Target sequence, a thioesterase from Actinomycetes: MTHRDAFNAALAHLVPQAHRMGVRAVELEPGRIACRVPLDGNGNHIGTMYAGVLFTVAEVLGGGICLPSFDLTRYYPVVRSVRIDFTKPARTDVVAEAALDGIEAIRTEVQAHGRADFTLNATLRDTTGIVVASTEGAYQLRAR

Starting design, a 64-residue minibinder: ESEIVREFRRELKEADEKGKSDADLYLIFLNAVFLAVEAGDEEQVDKAFEELMKMLEERKKRNQ

A model of the two together, with the target as the first chain:
């Protein structure tokens, strides 16, 4: 079982609302995450995905990417802010993806100072590859 | 049996005795996944998941 499979097995218990939307990780490795959410059950009457669902699939990335990247018995992540821009209508399933560079630098900083800031920027794409939204996230990893 | 799975089983038992939620058990499992993958031994992930499922099944039977 991979990090991805373990996260997906736990999602119903950790983030039940995201699980009910059908959010699942399709990639999860140290410093890399992608999650998918279906349009079915998450659309409005004109067939576009609710903005709150788009935010949810993007917001889950922050907690999810920390699982394979950091020892969460010693550290915990705090979201400080997330900005989302909606750029085109989402009329299909959506994949949100993000990458986190500099994991070793973050580990060193939190070990030395008890906290480390990092950013996580996500791109949300429909099944044709068109970007429908993007996020800019500010996070802090803190020693317990 | 590896030290990762033995320590994980011990942590599950302790959490269960303290009345921790199923979500807390999943968090303990996810940290065991991190340790197993960091050690280059993903087979231990499957064993840890089996132990988690056994604990959850035991809890379900107690609540019936």
């Amino acid at each position: 079982m991979t990090h991805r499979d373990a996260f997906n097995a736990a999602l119903a218990h950790l983030v039940p609302q995201a699980h009910r939307m059908g959010v699942r990780a399709v990639e999860l490795e140290p410093g890399r995450i992608a999650c998918r959410v279906p349009l079915d059950g998450n659309g409005n009457h004109i067939g576009t995905m609710y903005a709150g669902v788009l935010f949810t699939v993007a917001e889950v990335l922050g907690g999810g990417i920390c699982l394979p990247s950091f020892d969460l018995t010693r550290y915990y992540p705090v979201v400080r802010s997330v900005r989302i821009d909606f750029t085109k209508p989402a009329r299909t399933d959506v994949v949100a993806e993000a990458a986190l560079d500099g994991i070793e630098a973050i580990r060193t900083e939190v070990q030395a100072h008890g906290r480390a800031d990092f950013t996580l920027n996500a791109t949300l794409r429909d099944t044709t590859g068109i970007v429908v939204a993007s996020t800019e996230g500010a996070y802090q990893l803190r020693a317990r | 049996e590896s030290e990762i799975v033995r320590e994980f089983r011990r942590e599950l038992k302790e959490a269960d005795e303290k009345g921790k939620s199923d979500a807390d058990l999943y968090l303990i499992f996810l940290n065991a996944v991190f340790l197993a993958v960091e050690a280059g031994d993903e087979e231990q992930v499957d064993k840890a998941f089996e132990e988690l499922m056994k604990m959850l099944e035991e809890r379900k039977k107690r609540n019936q």

The site on the target has three parts. Its centre is a largely nonpolar helical surface formed by Ala6, Ala9, Ala10, His13, Leu14 and Leu67. On one side lies the N-terminus, with Met1, and on the other a more polar loop running from Pro68 to Thr73. The binder lays helix 2 across the centre and against the loop, while helix 3 meets the target's N-terminus. All structures and outcomes described here are model predictions rather than experimental findings.

## Round 1: E11R

E11R is predicted to improve binding greatly and becomes the running best. Glu11, in binder helix 1, has no steady target contact, whereas Arg11 grazes target Thr73, and binder Asn31 gains a hydrogen bond to target Asp71. Exchanging a negative charge for a positive one may suit this acidic stretch of loop.

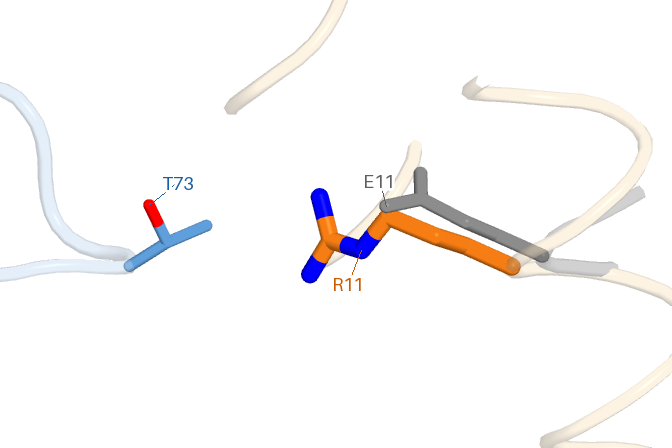
E11R beside target Thr73, with the old side chain in gray, the new one in orange and the target in blue. Only one of the repeated predictions is pictured each time, with dashes for its possible hydrogen bonds; a bond that most other predictions lack is treated as absent in the text.

## Round 2: L30F

L30F is predicted to destabilize the complex severely. Leu30, in binder helix 2, rests against target Ala6, Ala10 and Leu67, but the phenylalanine variant cannot be placed reliably. A rigid ring probably fits this central patch less well than the smaller leucine, which stays.

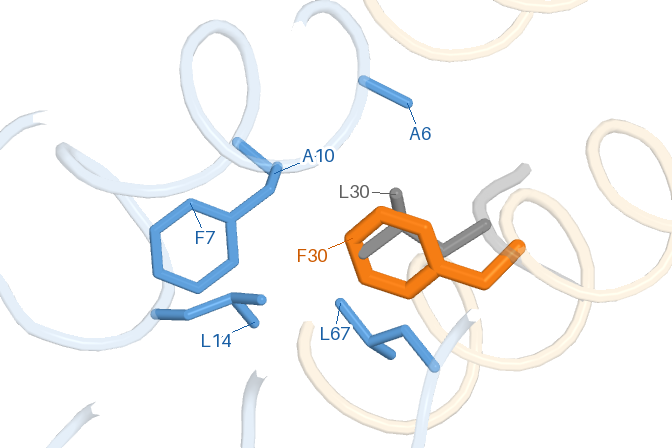
L30F among target Ala6, Phe7, Ala10, Leu14 and Leu67.

## Round 3: N31D

With N31D, the design is predicted to bind far worse. Binder Asn31 hydrogen-bonds to target Asp71 and touches Thr73; the variant has no dependable pose. Aspartate lacks the amide's hydrogen-bond donor and would bring a negative charge close to Asp71, a likely source of repulsion.

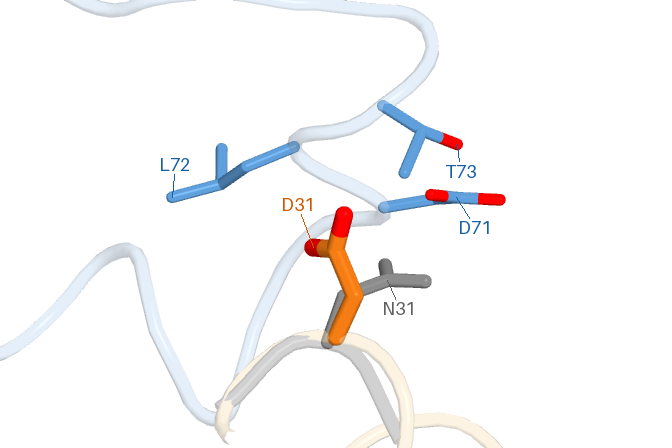
N31D laid onto the earlier design's pose, near target Asp71, Leu72 and Thr73.

## Round 4: A23M

A23M underperforms badly in silico. Ala23, in binder helix 2, only brushes target His13 and Leu14, and with methionine the bound arrangement becomes uncertain. Such light contacts do not explain so large a loss.

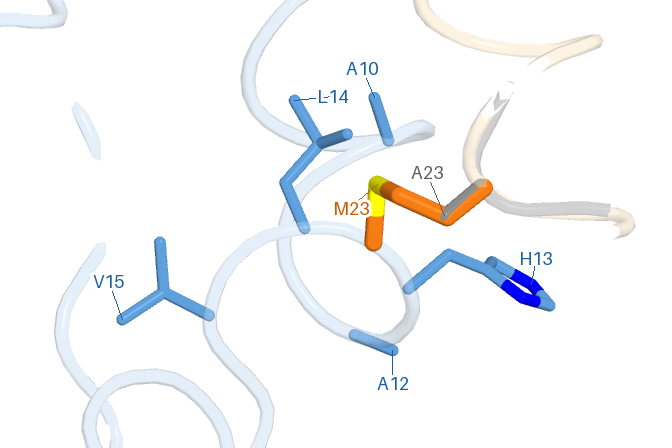
A23M superposed on the earlier pose, with target residues including His13 and Leu14.

## Round 5: F49A

F49A is predicted to diminish binding sharply. Phe49 reaches from binder helix 3 to target Met1 and Ala9, and no well-defined complex emerges with alanine in its place. A methyl group is presumably too small to cover both nonpolar partners.

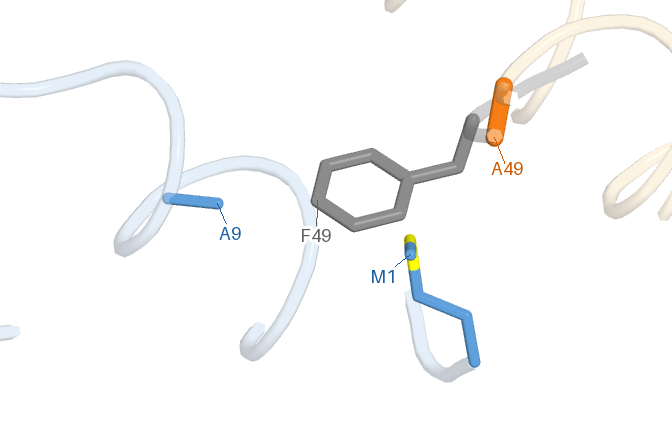
F49A beside target Met1 and Ala9.

## Round 6: F49W

Enlarging the same binder residue, F49W, is also predicted to impair binding severely. Tryptophan is aromatic, yet the variant finds no reliable placement. Its double ring may be too bulky for the space phenylalanine fills beside target Met1 and Ala9.

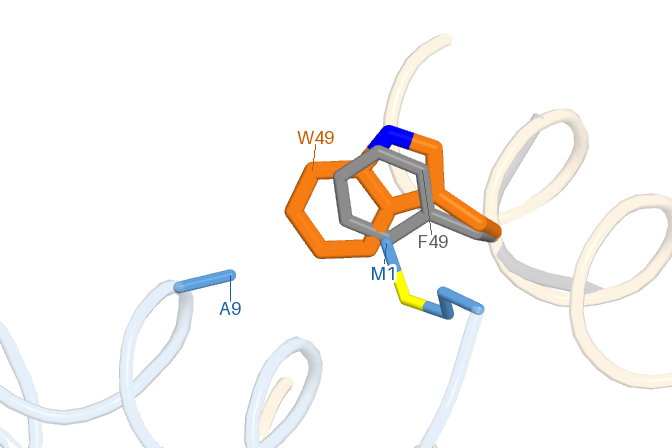
F49W laid onto the earlier pose, next to target Met1 and Ala9.

## Round 7: R11A

The R11A variant is predicted to bind far worse than the running best. Binder Arg11 makes only glancing contact with target Thr73, but the pose is uncertain without it. Since alanine is uncharged, the benefit in round 1 seems to involve arginine itself, beyond the removal of glutamate.

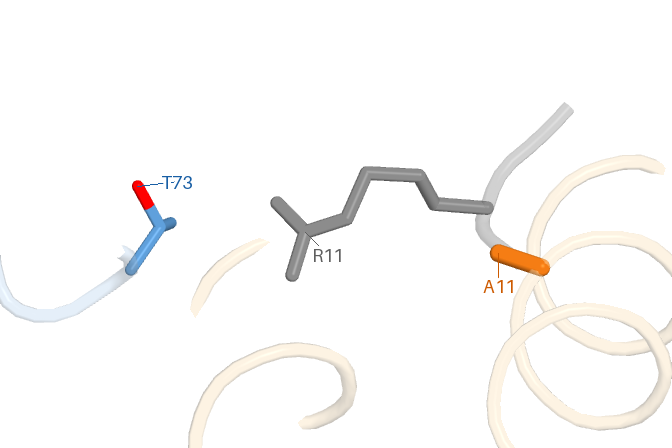
R11A near target Thr73.

## Round 8: F49M

F49M is predicted to destabilize the complex greatly. The binder's ring against target Met1 and Ala9 gives way to a flexible chain, and no trustworthy pose results. Nonpolar character alone appears insufficient here, which suggests that the ring's shape matters.

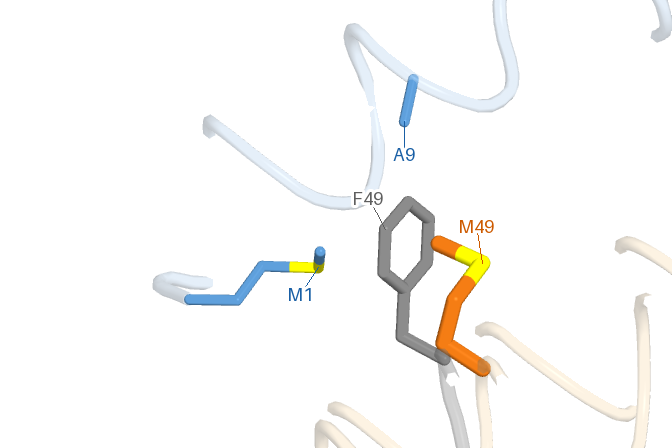
F49M with target Met1 and Ala9.

## Round 9: Y26F

Y26F underperforms in silico by a wide margin. In binder helix 2, Phe26 lies against target Ala10 and His13 just as tyrosine does. Elsewhere, binder Asn31 loses its hydrogen bond to target Asp71, and binder Val33 loses contact with target His3. The local packing does not explain why removing a hydroxyl has these effects.

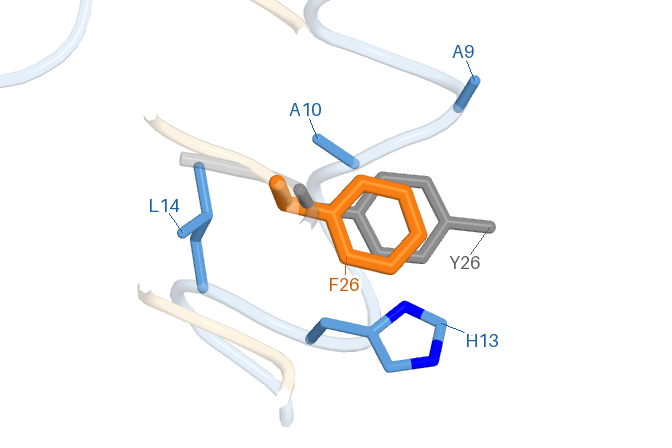
Y26F with target Ala9, Ala10, His13 and Leu14.

## Round 10: R11M

R11M is predicted to impair binding heavily. Methionine offers much of arginine's length, but the light touch on target Thr73 gives way to an unresolved pose. Taken with the glutamate and alanine results, this points to a role for the charged, hydrogen-bonding tip of binder Arg11.

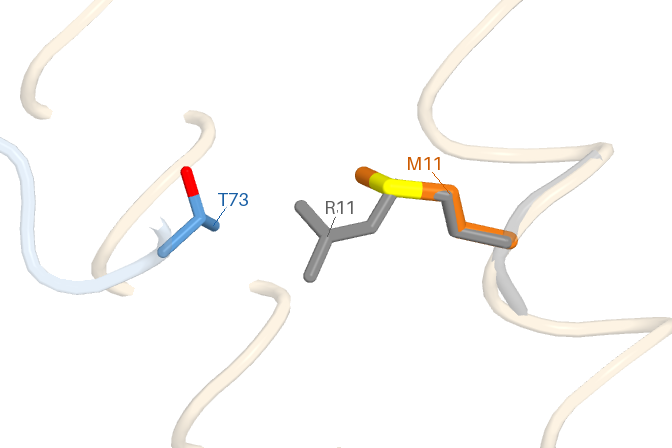
R11M superposed on the earlier pose, near target Thr73.

## Round 11: F34V

With F34V, the design is predicted to bind much worse. Phe34, in binder helix 2, lies along the target loop from Pro68 to Asp71, whereas the valine variant has no clear binding mode. Short, β-branched valine probably cannot span the loop, and it is also a modest helix former.

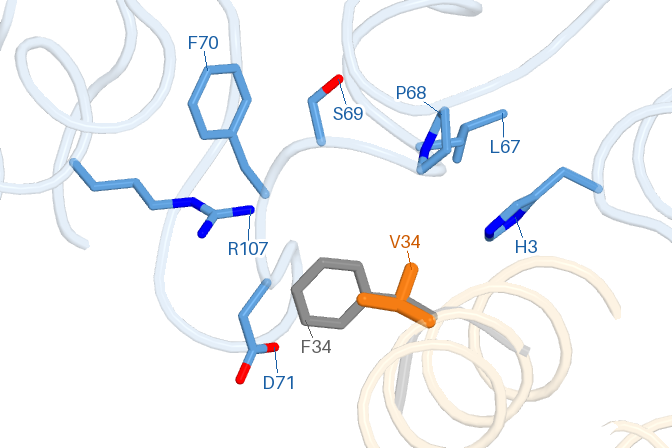
F34V laid onto the earlier pose, with target residues including Pro68 through Asp71.

## Round 12: F34R

F34R is predicted to boost binding and joins E11R in the running best. Binder Arg34 covers the same target residues as phenylalanine, Pro68 through Asp71. Its long chain plausibly preserves the packing while its charge complements Asp71.

Nearby contacts rearrange. Binder Arg11 now hydrogen-bonds to target Thr73, which binder Ile28 also touches. Binder Asn31 leaves Thr73 and trades its hydrogen bond to Asp71 for packing, and binder Val33 parts from target His3.

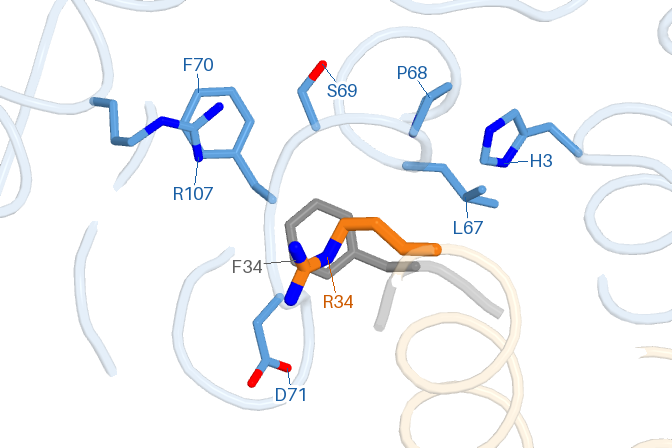
F34R with target His3, Leu67 through Asp71, and Arg107.

## Round 13: F49Y

F49Y leaves predicted binding about unchanged, so the binder keeps Phe49. Tyrosine makes the same contacts with target Met1 and Ala9. Of the replacements tried here, it alone retains a single six-membered ring, which seems to be the useful feature, although the others were tested without Arg34.

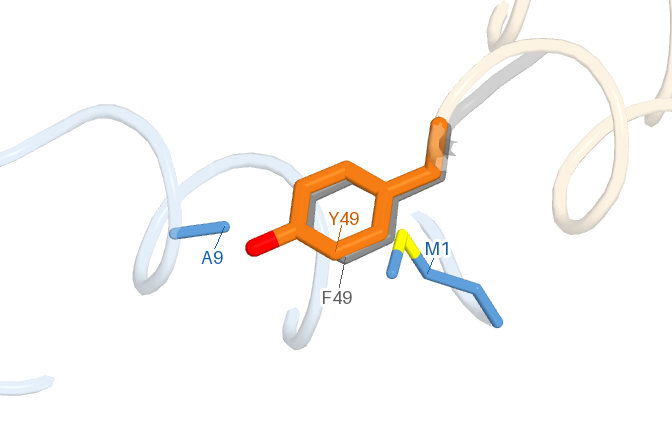
F49Y against target Met1 and Ala9.

## Round 14: A23R

A23R performs on a par with the running best in silico and is not kept. Where alanine scarcely reaches the target, binder Arg23 hydrogen-bonds to the backbone of target His13 and Leu14 and leans on Leu14. However, binder Leu27 loses target Leu14, and binder Ile28 loses target Thr73, so gains and losses may cancel. Because a long side chain fits in this background, size alone is a poor explanation for the methionine result.

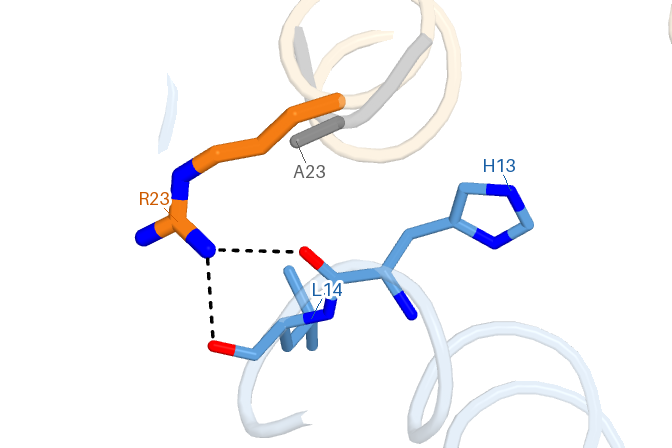
A23R beside target His13 and Leu14.

## Round 15: R34Q

R34Q is predicted to diminish binding. Binder Gln34 hydrogen-bonds to the backbone of target Leu67 and Phe70 and still touches Pro68 and Ser69, while binder Leu27 gains target Leu72. Glutamine nevertheless gives up the positive charge and the contact with target Asp71, and the new bonds apparently do not compensate.

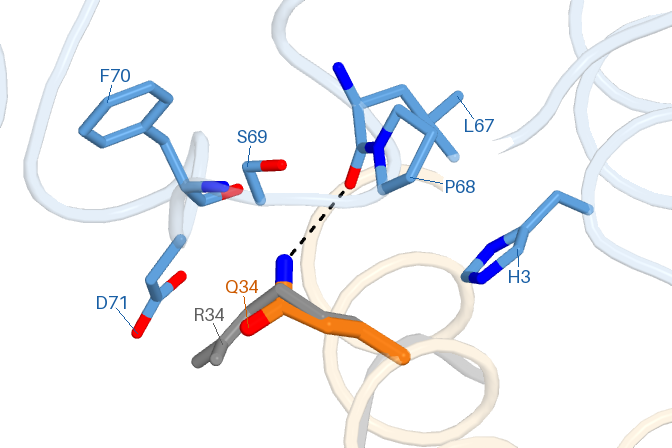
R34Q with target His3 and Leu67 through Asp71.

## Round 16: L27R

The L27R variant is predicted to bind worse. In binder helix 2, Arg27 keeps leucine's contact with target Leu14 and adds Leu72, but it comes close to target Arg144. Repulsion between like charges, and the cost of placing a charge among leucines, may outweigh the added packing.

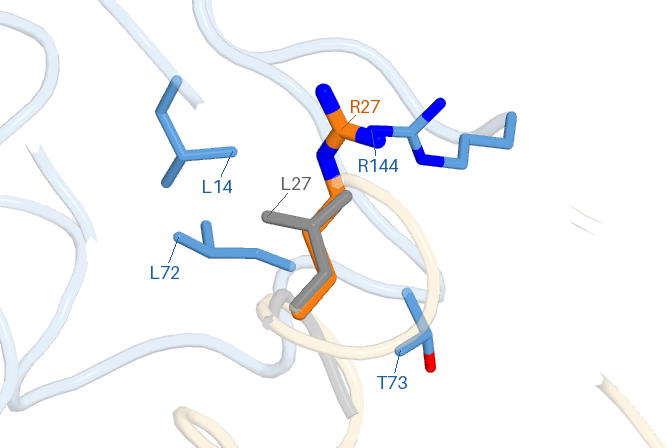
L27R among target Leu14, Leu72, Thr73 and Arg144.

## Round 17: L30F with Arg34

Tried on the present running best, L30F again underperforms in silico, though less severely. Binder Phe30 retains target Ala6, Ala10 and Leu67 and also reaches Phe7 and Leu14. Binder Leu27 shifts from target Leu14 to Leu72, binder Ile28 loses target Thr73, and binder Glu42 gains a backbone hydrogen bond with target Met1. The ring seems to win its extra contacts at its neighbours' expense.

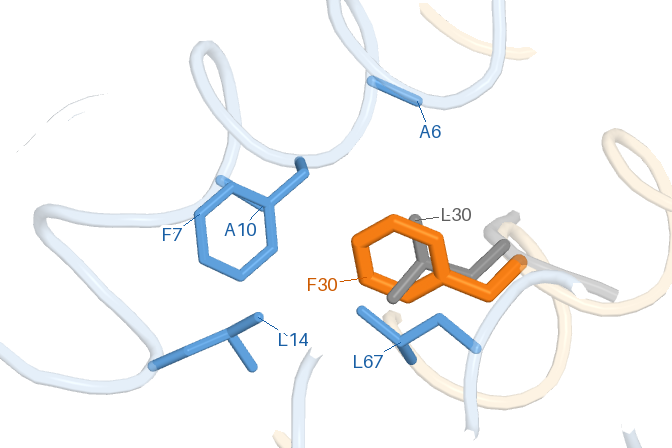
L30F beside target Ala6, Phe7, Ala10, Leu14 and Leu67.

## Round 18: Y26F with Arg34

This time Y26F is predicted to leave binding much the same, and tyrosine is retained. Either ring contacts target Ala9, Ala10 and His13, although the mutation separates binder Ile28 from target Thr73. The contrast with round 9 suggests that the hydroxyl's value depends on the rest of the interface.

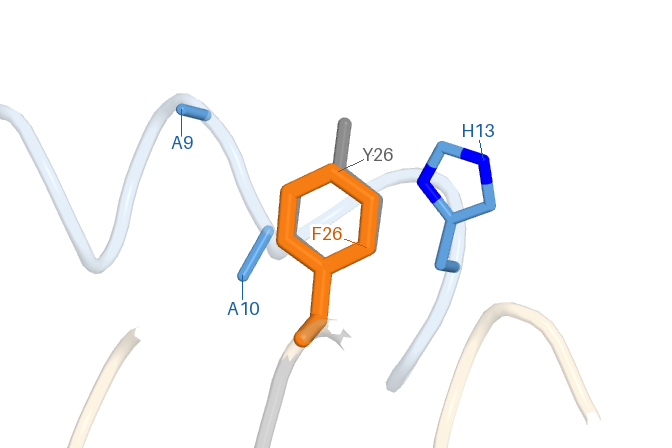
Y26F against target Ala9, Ala10 and His13.

## Round 19: V45G

V45G is predicted to stabilize the complex and is kept. Val45, in binder helix 3, sits against target Met1, which glycine hardly touches. Met1 instead gains packing from binder Val33 and Glu42, plus a backbone-to-backbone hydrogen bond with Glu42. Glycine usually weakens a helix, but here the vacated space may let the target's N-terminus settle closer.

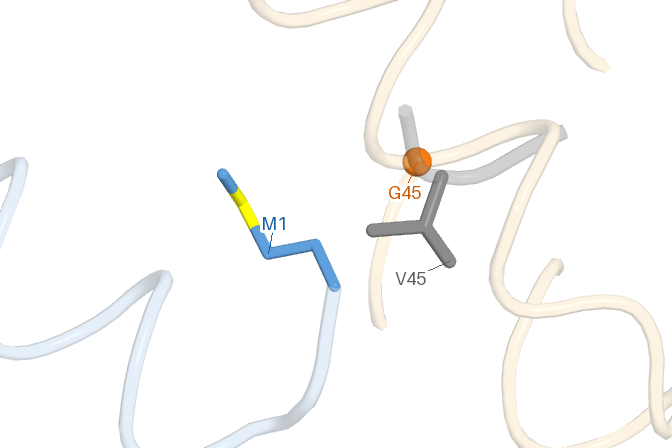
V45G next to target Met1.

## The resulting design

The best design overall carries E11R, F34R and V45G. It is predicted to bind far better than the start, with a confidently modelled interface.

Its sequence: ESEIVREFRRRLKEADEKGKSDADLYLIFLNAVRLAVEAGDEEQGDKAFEELMKMLEERKKRNQ

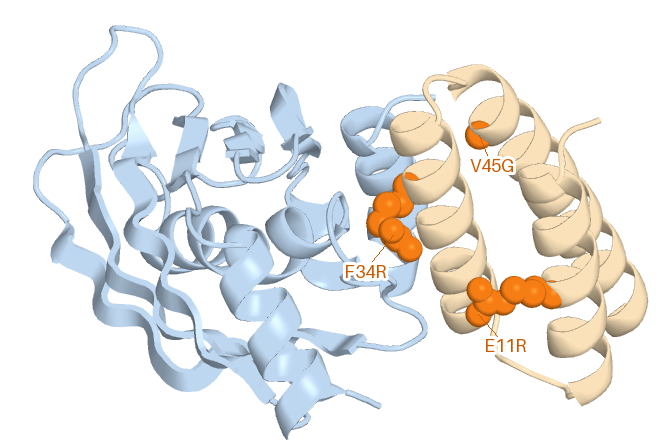
The whole final complex, with the target in pale blue, the binder in pale orange and the side chains that differ from the start as orange spheres.

## What this target wants from a binder

At the centre, the predictions favor closely fitted nonpolar side chains. Binder Leu30 covers target Ala6, Ala10 and Leu67, binder Leu27 meets target Leu14 and Leu72, and an aromatic ring at position 26 lies on target Ala10 and His13. Tyrosine is the safer ring there, and it hydrogen-bonds to His13 in the final model.

Along the target loop, they favor long, positively charged side chains: binder Arg11 at target Thr73, and binder Arg34 along target Pro68 to Asp71, with neutral Asn31 nearby on the binder. Around target Met1, they favor phenylalanine or tyrosine at binder position 49 and room at position 45, with binder Phe29 and Val33 supplying packing and Glu42 and Asp46 bonding to the Met1 backbone.

The predictions disfavor acidic residues at binder positions 11 and 31, arginine at 27 near target Arg144, phenylalanine at 30, valine or glutamine at 34, and a small, flexible or oversized side chain at 49. Methionine at 23 also fares poorly, for unclear reasons. Added contacts are best judged together with the contacts they displace and the charges they bring into the site.